Fitting a nanobody to a polyketide cyclase

How does a binder grip a surface made largely of aromatic rings, prolines and aliphatic side chains? It has to shield them from water while finding partners for any polar groups it buries along the way. That is the problem at this site on a polyketide cyclase from Actinomycetes. All structures and outcomes here are computed, not measured: they come from evaluating modelled interfaces.

The target sequence is: MRFSMSRHISAPAEEVWVLLTDVGRWPEWGPSVTGAELYAPCLMAGSTGRVRTLPGITLPFTVTEFDAGRSWSWAVAGIRATGHAVVPEGEGCRLTFTVPWWAPAYLPVCAAALRRIAKITARPVSPP

The starting nanobody is: QVKLQESGGGLVQPGESLTLSCAVSVRGFSLYSVGWYRQAPGKQREMVASIYWDGATNYLDSVKGRFTVSRDNTKNTVKLQMNSLKPEDTAIYYCNAGAVILLLMYEYWGQGTQVTVSS

Predicted structure:
């Protein structure tokens, strides 16, 4: 059994998908990510790169599953890590992050990431 | 370097029992959850039992009531008691351990031990 965390996002699935697949933007929403580099023109199945995690640790990654516009999963340092899926829902989308069955302790990190994405994509009616 | 080592496999007849053991050589074993997987020739690897760090267990439906997983945090071991073995239980059995420690994921696999139930 895999564990997951889902959240409705009030932005279109396409906008969220760009945020999920642009590795330069991963630090904006990934609490464990401080930087990333992709060794391919775009994220796709088999793409490789480097991710910088909490200060000073850089690890290789590989995209292990990729369904354009829908979902992708990756392995970091050879260990299966998170999955990410976006599905249209109403006028927005539903964003789901999954973790390995043995990693429910990572779900709070997923919840934080989902909250950050919701905030980044919110329709600003700004106070200051 | 070997972090997980399975033992206890062998050849048995239908209806007999085996106990598999997984020795887990990691720091902080009590934080790890451990799963038993099996893979028969030509088939996909499937999880048959798991035990979480807090002792919670799960089982594949086809082994419920026959297999029991347990852990001993003082000996860093996980055991799979397999009763009422059937020819369909023939496979290589692997242990797998994973944990999240300080926001990092750790995962290890054993090399496997063969279980053969004669038909």
């Amino acid at each position: 059994m895999r564990f997951s965390m889902s959240r409705h996002i009030s932005a279109p699935a396409e906008e969220v998908w760009v945020l999920l697949t642009d590795v330069g933007r991963w630090p904006e929403w990934g609490p464990s990510v401080t930087g990333a580099e992709l060794y391919a023109p775009c994220l796709m199945a088999g793409s490789t790169g480097r991710v910088r995690t909490l200060p000073g640790i850089t690890l290789p990654f590989t995209v292990t599953e990729f369904d354009a516009g829908r979902s992708w999963s990756w392995a970091v340092a050879g260990i299966r890590a998170t999955g990410h899926a976006v599905v249209p829902e109403g006028e927005g989308c539903r964003l789901t992050f999954t973790v390995p069955w043995w990693a429910p302790a990572y779900l709070p990190v997923c919840a934080a990431a989902l909250r950050r994405i919701a905030k980044i994509t919110a329709r600003p009616v700004s106070p200051p | 370097q070997v972090k997980l080592q399975e033992s206890g496999g062998g050849l048995v007849q239908p209806g007999e029992s085996l106990t598999l053991s997984c020795a887990v050589s990691v720091r902080g074993f009590s934080l790890y959850s451990v799963g038993w997987y099996r893979q028969a020739p030509g088939k996909q690897r499937e999880m048959v039992a798991s035990i979480y760090w807090d002792g919670a267990t799960n089982y594949l439906d086809s082994v419920k009531g026959r297999f029991t997983v347990s852990r001993d945090n003082t000996k860093n071991t996980v055991k799979l008691q397999m009763n009422s073995l059937k020819p369909e239980d023939t496979a290589i059995y692997y242990c797998n351990a994973g944990a999240v420690i300080l926001l990092l994921m750790y995962e290890y696999w054993g090399q496997g031990t063969q279980v053969t139930v004669s038909s």

Numbering runs sequentially along each chain, without an antibody scheme. Each candidate is made from and compared with the baseline, the best design so far. CDR1, CDR2 and CDR3 are the nanobody's binding loops.

What does S to N at position 33, in CDR1, do? It gives a better predicted binder. Like serine, asparagine rests against target W101 and W102, but its longer side chain also hydrogen-bonds to the W102 backbone. That bond probably explains the gain, which comes even though binder W53 loses contact with target P104. N33 enters the baseline.

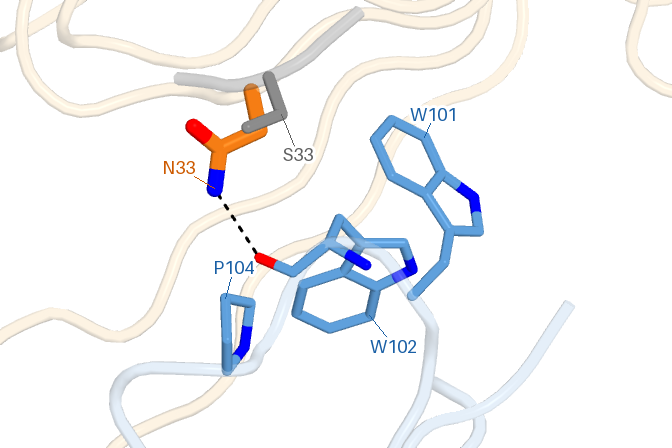
S to N at position 33, with the old side chain gray, the new one orange and target W101, W102 and P104 blue. These views use one predicted model apiece and draw its polar contacts as dashes; the text counts only contacts that most of the models share.

How does L to R at position 103, in CDR3, fare? Predicted affinity is far lower. Leucine grazes target S32, L54, Y106 and V109, whereas arginine hydrogen-bonds to the backbone of target P31. A charge likely suits this mostly nonpolar patch poorly, and L103 stays.

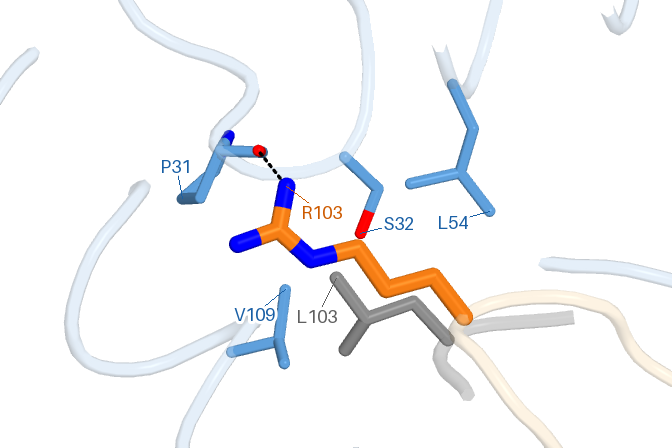
L to R at position 103, with target P31, S32, L54 and V109.

What about L to N at position 102, also in CDR3? The calculation favors it, and it joins the baseline. Neither side chain keeps a consistent contact with the target, so the contacts do not explain the gain.

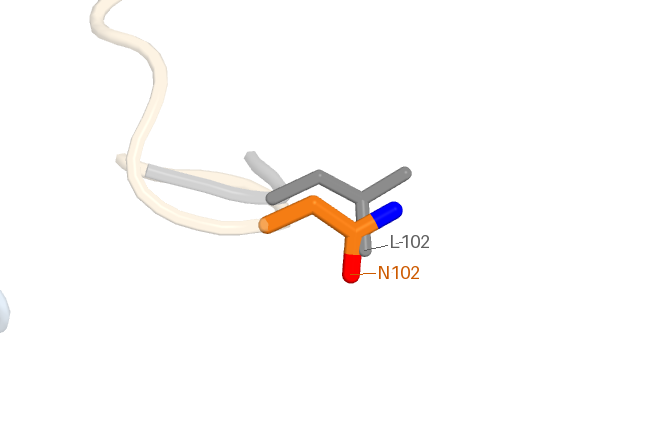
L to N at position 102, with no target residue near enough to draw.

What happens with G to D at position 35 in CDR1 and A to S at position 99 in CDR3? The candidate is a much poorer predicted binder and is dropped. Binder G35 lightly touches target W101, and binder A99 target W102; once they change, the complex cannot be modelled reliably. Extra bulk or polarity beside the rings may be responsible, but the two effects cannot be separated.

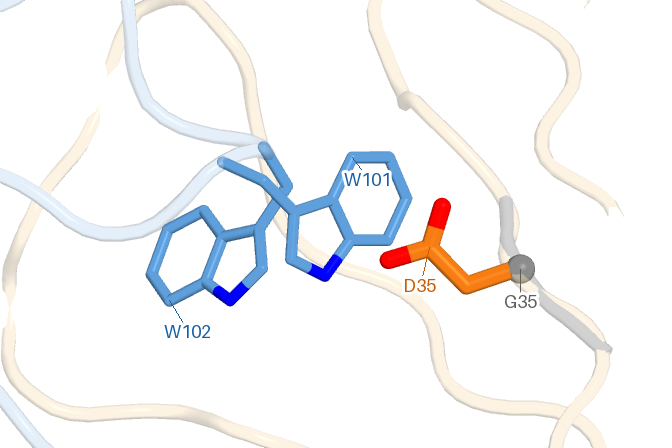
G to D at position 35, laid onto the baseline pose, with target W101 and W102.

Does V to L at position 100, in CDR3, matter? It is predicted to be harmful, so valine stays. Valine sits against target A103, A105 and Y106. Leucine gives up A103, although binder L104 gains contact with target I57. Both side chains are nonpolar, which suggests that valine's shorter shape fits better.

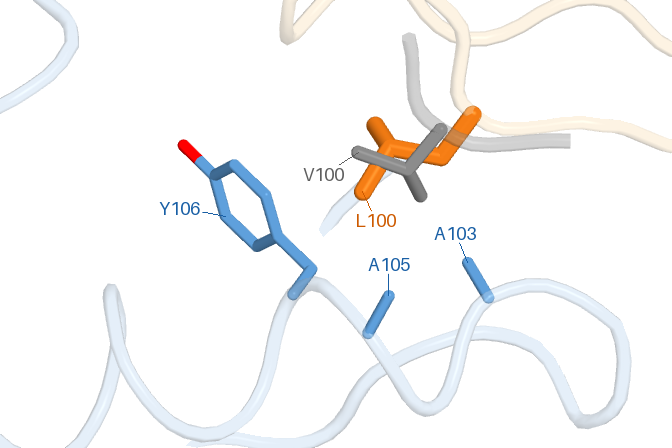
V to L at position 100, with target A103, A105 and Y106.

What follows from Y to R at position 52, in CDR2? Predicted affinity is lower, and the baseline holds. Tyrosine lies against target F3, W101 and P104 and hydrogen-bonds to the W101 backbone. Arginine sustains none of this, presumably because a flexible, charged chain is a poor replacement for a ring among other rings.

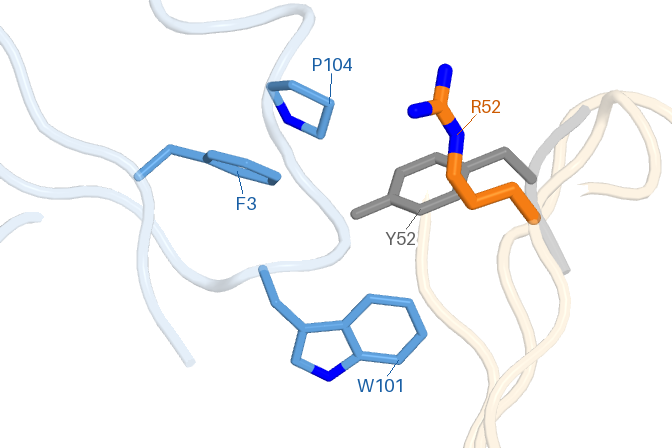
Y to R at position 52, with target F3, W101 and P104.

And Y to P at position 52, together with G to S at position 98 in CDR3? The calculation strongly disfavors the pair, and neither is kept. The candidate has no dependable placement on the target. Proline lacks tyrosine's aromatic ring and hydroxyl, while serine adds a side chain where glycine skims target W102. Either could be at fault.

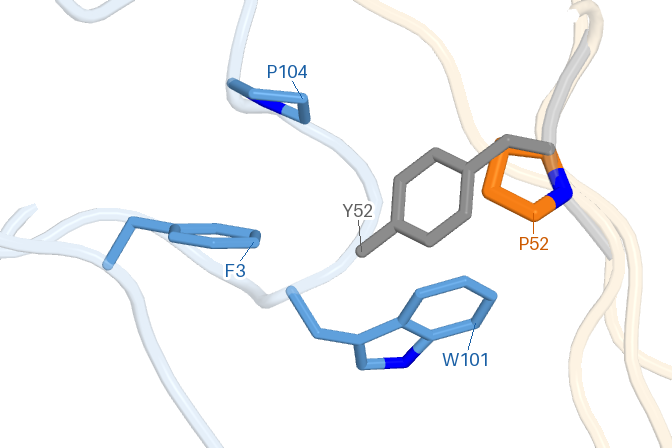
Y to P at position 52, laid onto the baseline pose, with target F3, W101 and P104.

How does Y to E at position 52 compare? It makes a far poorer predicted binder, so tyrosine remains. Glutamate loses the packing and the backbone hydrogen bond and forms no lasting contact of its own. With both charges disfavored, the likely need here is for tyrosine's ring.

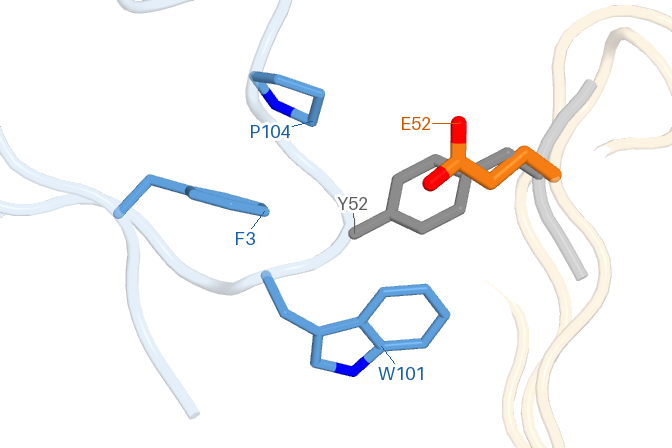
Y to E at position 52, with target F3, W101 and P104.

What is the effect of M to I at position 105, in CDR3? Predicted affinity is much lower, and the substitution is discarded. In the baseline, methionine nestles against target A81, W102 and Y106; with isoleucine, the binding arrangement is uncertain. Branching close to the backbone may keep this similarly greasy residue from reaching the same space.

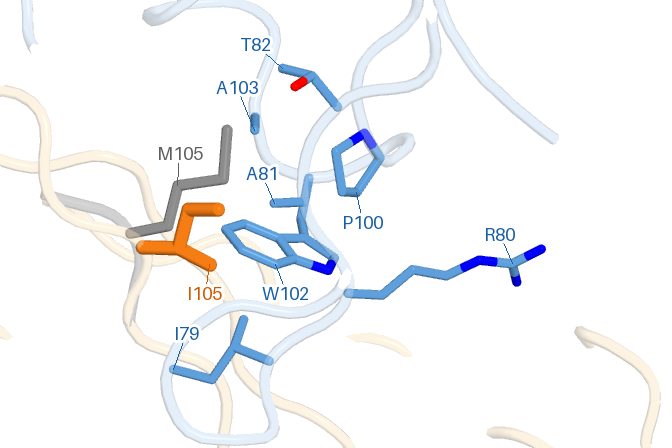
M to I at position 105, laid onto the baseline pose, with target residues including A81, P100 and W102.

What about W to N at position 53, in CDR2, with M to F at position 105? Together they are predicted to be helpful, and both enter the baseline. Neither residue at 53 holds a contact. Phenylalanine keeps methionine's partners and adds target P100 and A103, while target R80 gains a hydrogen bond from binder N96 and packing from binder E107. A flat ring plausibly fills this nonpolar space well, but neither substitution is tested alone, so the gain belongs to the pair.

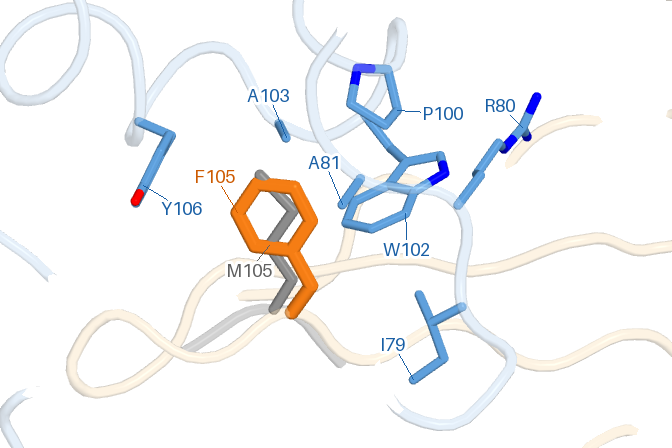
M to F at position 105, with target residues including A81, P100, W102, A103 and Y106.

How do A to G at position 99 and N to R at position 102 fare together? They are strongly disfavored by the calculation and left behind. Binder A99 only brushes target W102, and binder N102 target P55, yet the candidate yields no trustworthy complex. A looser loop or the new charge might matter, though such faint contacts cannot settle it.

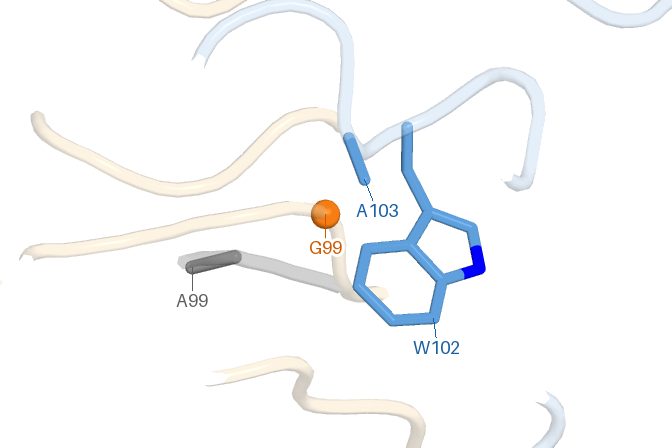
A to G at position 99, laid onto the baseline pose, with target W102 and A103.

What comes of L to K at position 31, in CDR1, with N to L at position 102? The pair is predicted to be harmless but no real help, so the baseline stands. Position 31 engages the target neither before nor after. Binder N102's light touch on target P55 disappears, as does the hydrogen bond from binder N96 to target R80. Restoring leucine costs little in this setting, so asparagine's earlier advantage may depend on context.

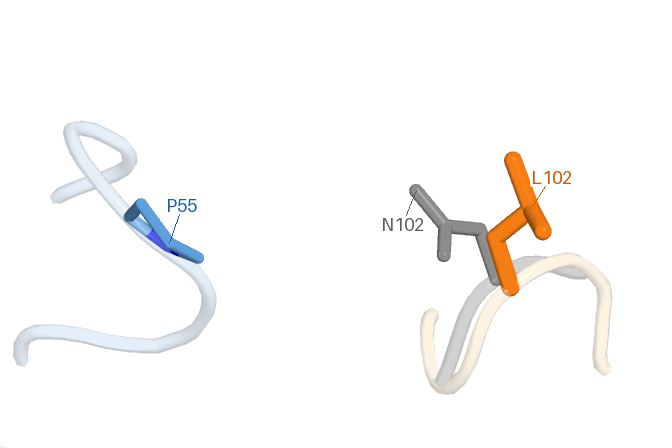
N to L at position 102, with target P55.

What does G to P at position 98 do? The result is a much poorer predicted binder, and glycine stays. Glycine just reaches target W102, and with proline the nanobody cannot be placed with confidence. Proline may crowd the tryptophan or forbid a backbone shape that glycine allows.

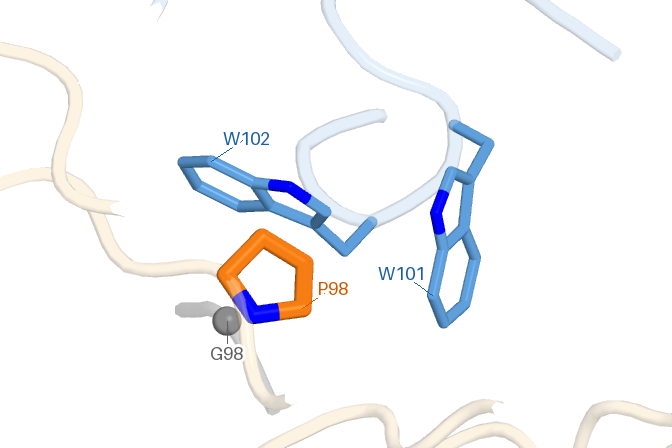
G to P at position 98, laid onto the baseline pose, with target W101 and W102.

How about E to Y at position 107, in CDR3? It is predicted to be very harmful and is not kept. Glutamate lies against target R80 and W102, forming a salt bridge with the first and a hydrogen bond with the second. Tyrosine is bulkier and uncharged, and no reliable complex emerges.

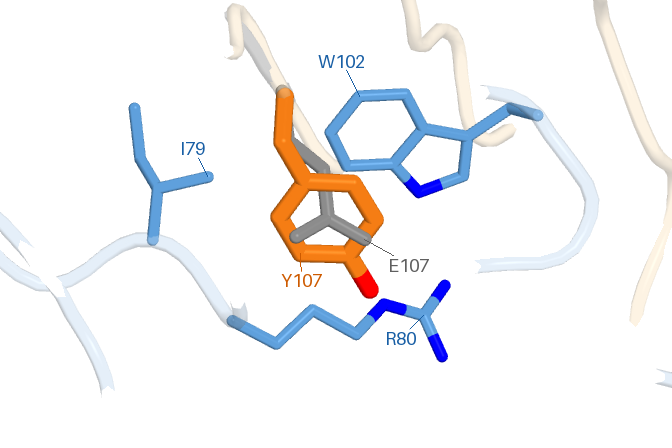
E to Y at position 107, laid onto the baseline pose, with target I79, R80 and W102.

And E to G at position 107? Predicted affinity is again far below the baseline's. Glycine has no side chain to offer target R80 or W102, and the placement is uncertain. Excess bulk therefore seems an insufficient explanation at this position.

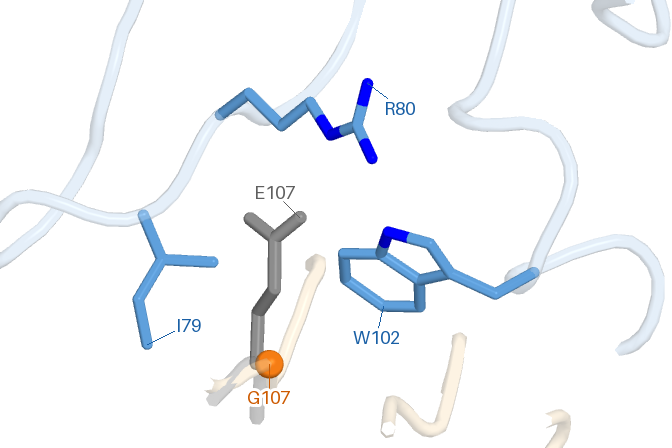
E to G at position 107, laid onto the baseline pose, with target I79, R80 and W102.

What of E to T at position 107? The calculation strongly disfavors this too, and glutamate stays. Threonine can form hydrogen bonds but is short and neutral, and it gives no well-defined binding arrangement. The replacements together suggest that glutamate's charge and reach are what suit target R80 and W102.

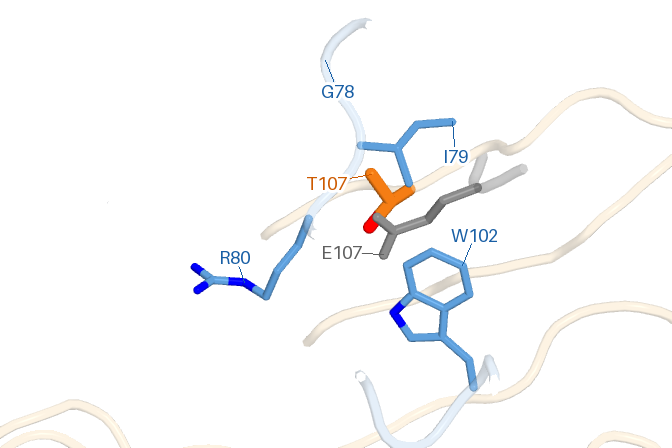
E to T at position 107, with target G78, I79, R80 and W102.

What happens with A to M at position 99 and L to F at position 103? This is a poorer predicted binder, so neither is adopted. Methionine, like alanine, only grazes target W102. Phenylalanine keeps leucine's current packing against target L54 and adds target S32 and V109, but target R80 loses its hydrogen bond from binder N96 and its packing with binder E107. Those losses may outweigh the gains, and either substitution could cause them.

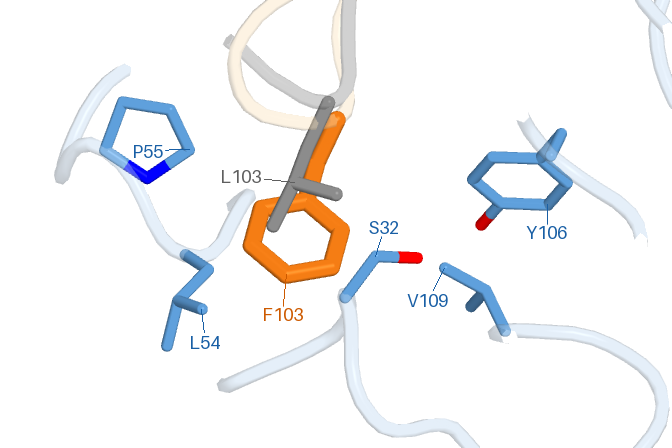
L to F at position 103, with target S32, L54, P55, Y106 and V109.

How do G to L at position 98 and F to W at position 105 fare? Predicted affinity is far lower, and the baseline is unchanged. Binder G98 lies at the edge of target W102, while binder F105 fits among target A81, P100, W102, A103 and Y106. Enlarging both leaves no credible model of the complex, perhaps through crowding at either site.

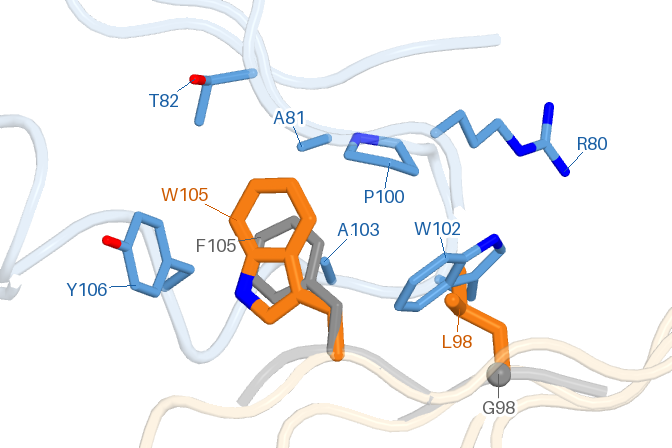
F to W at position 105 and G to L at position 98, laid onto the baseline pose, with target residues including A81, W102 and Y106.

The best design overall carries S to N at position 33, W to N at 53, L to N at 102 and M to F at 105. It is a far better predicted binder than the start, and its interface is modelled with confidence.

Its sequence is: QVKLQESGGGLVQPGESLTLSCAVSVRGFSLYNVGWYRQAPGKQREMVASIYNDGATNYLDSVKGRFTVSRDNTKNTVKLQMNSLKPEDTAIYYCNAGAVINLLFYEYWGQGTQVTVSS

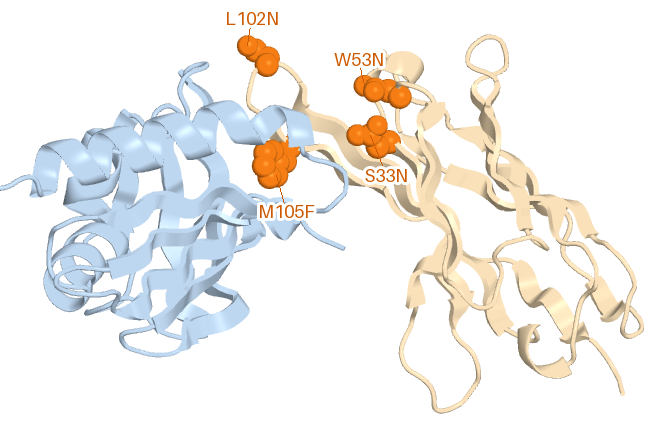
The final complex, with the target pale blue, the binder pale orange and side chains that differ from the start as orange spheres.

The predictions favor a binder that surrounds target W101 and W102 with close packing and well-placed hydrogen bonds. Binder Y52 supplies a ring and a backbone hydrogen bond at W101, supported by framework residues Y37, M47 and S50, while the amide of binder N33 reaches the W102 backbone. In CDR3, they favor compact valine at 100, nonpolar leucine at 103, phenylalanine at 105 (tested only alongside N53), and glutamate at 107 to link target R80 and W102.

They disfavor charge at binder positions 52 and 103, leucine at 100, isoleucine at 105 and loss of the acid at 107. They also favor keeping binder G35, G98 and A99, although only G98 is tested alone. Even where a residue hardly meets the target, replacing it can carry a large predicted cost.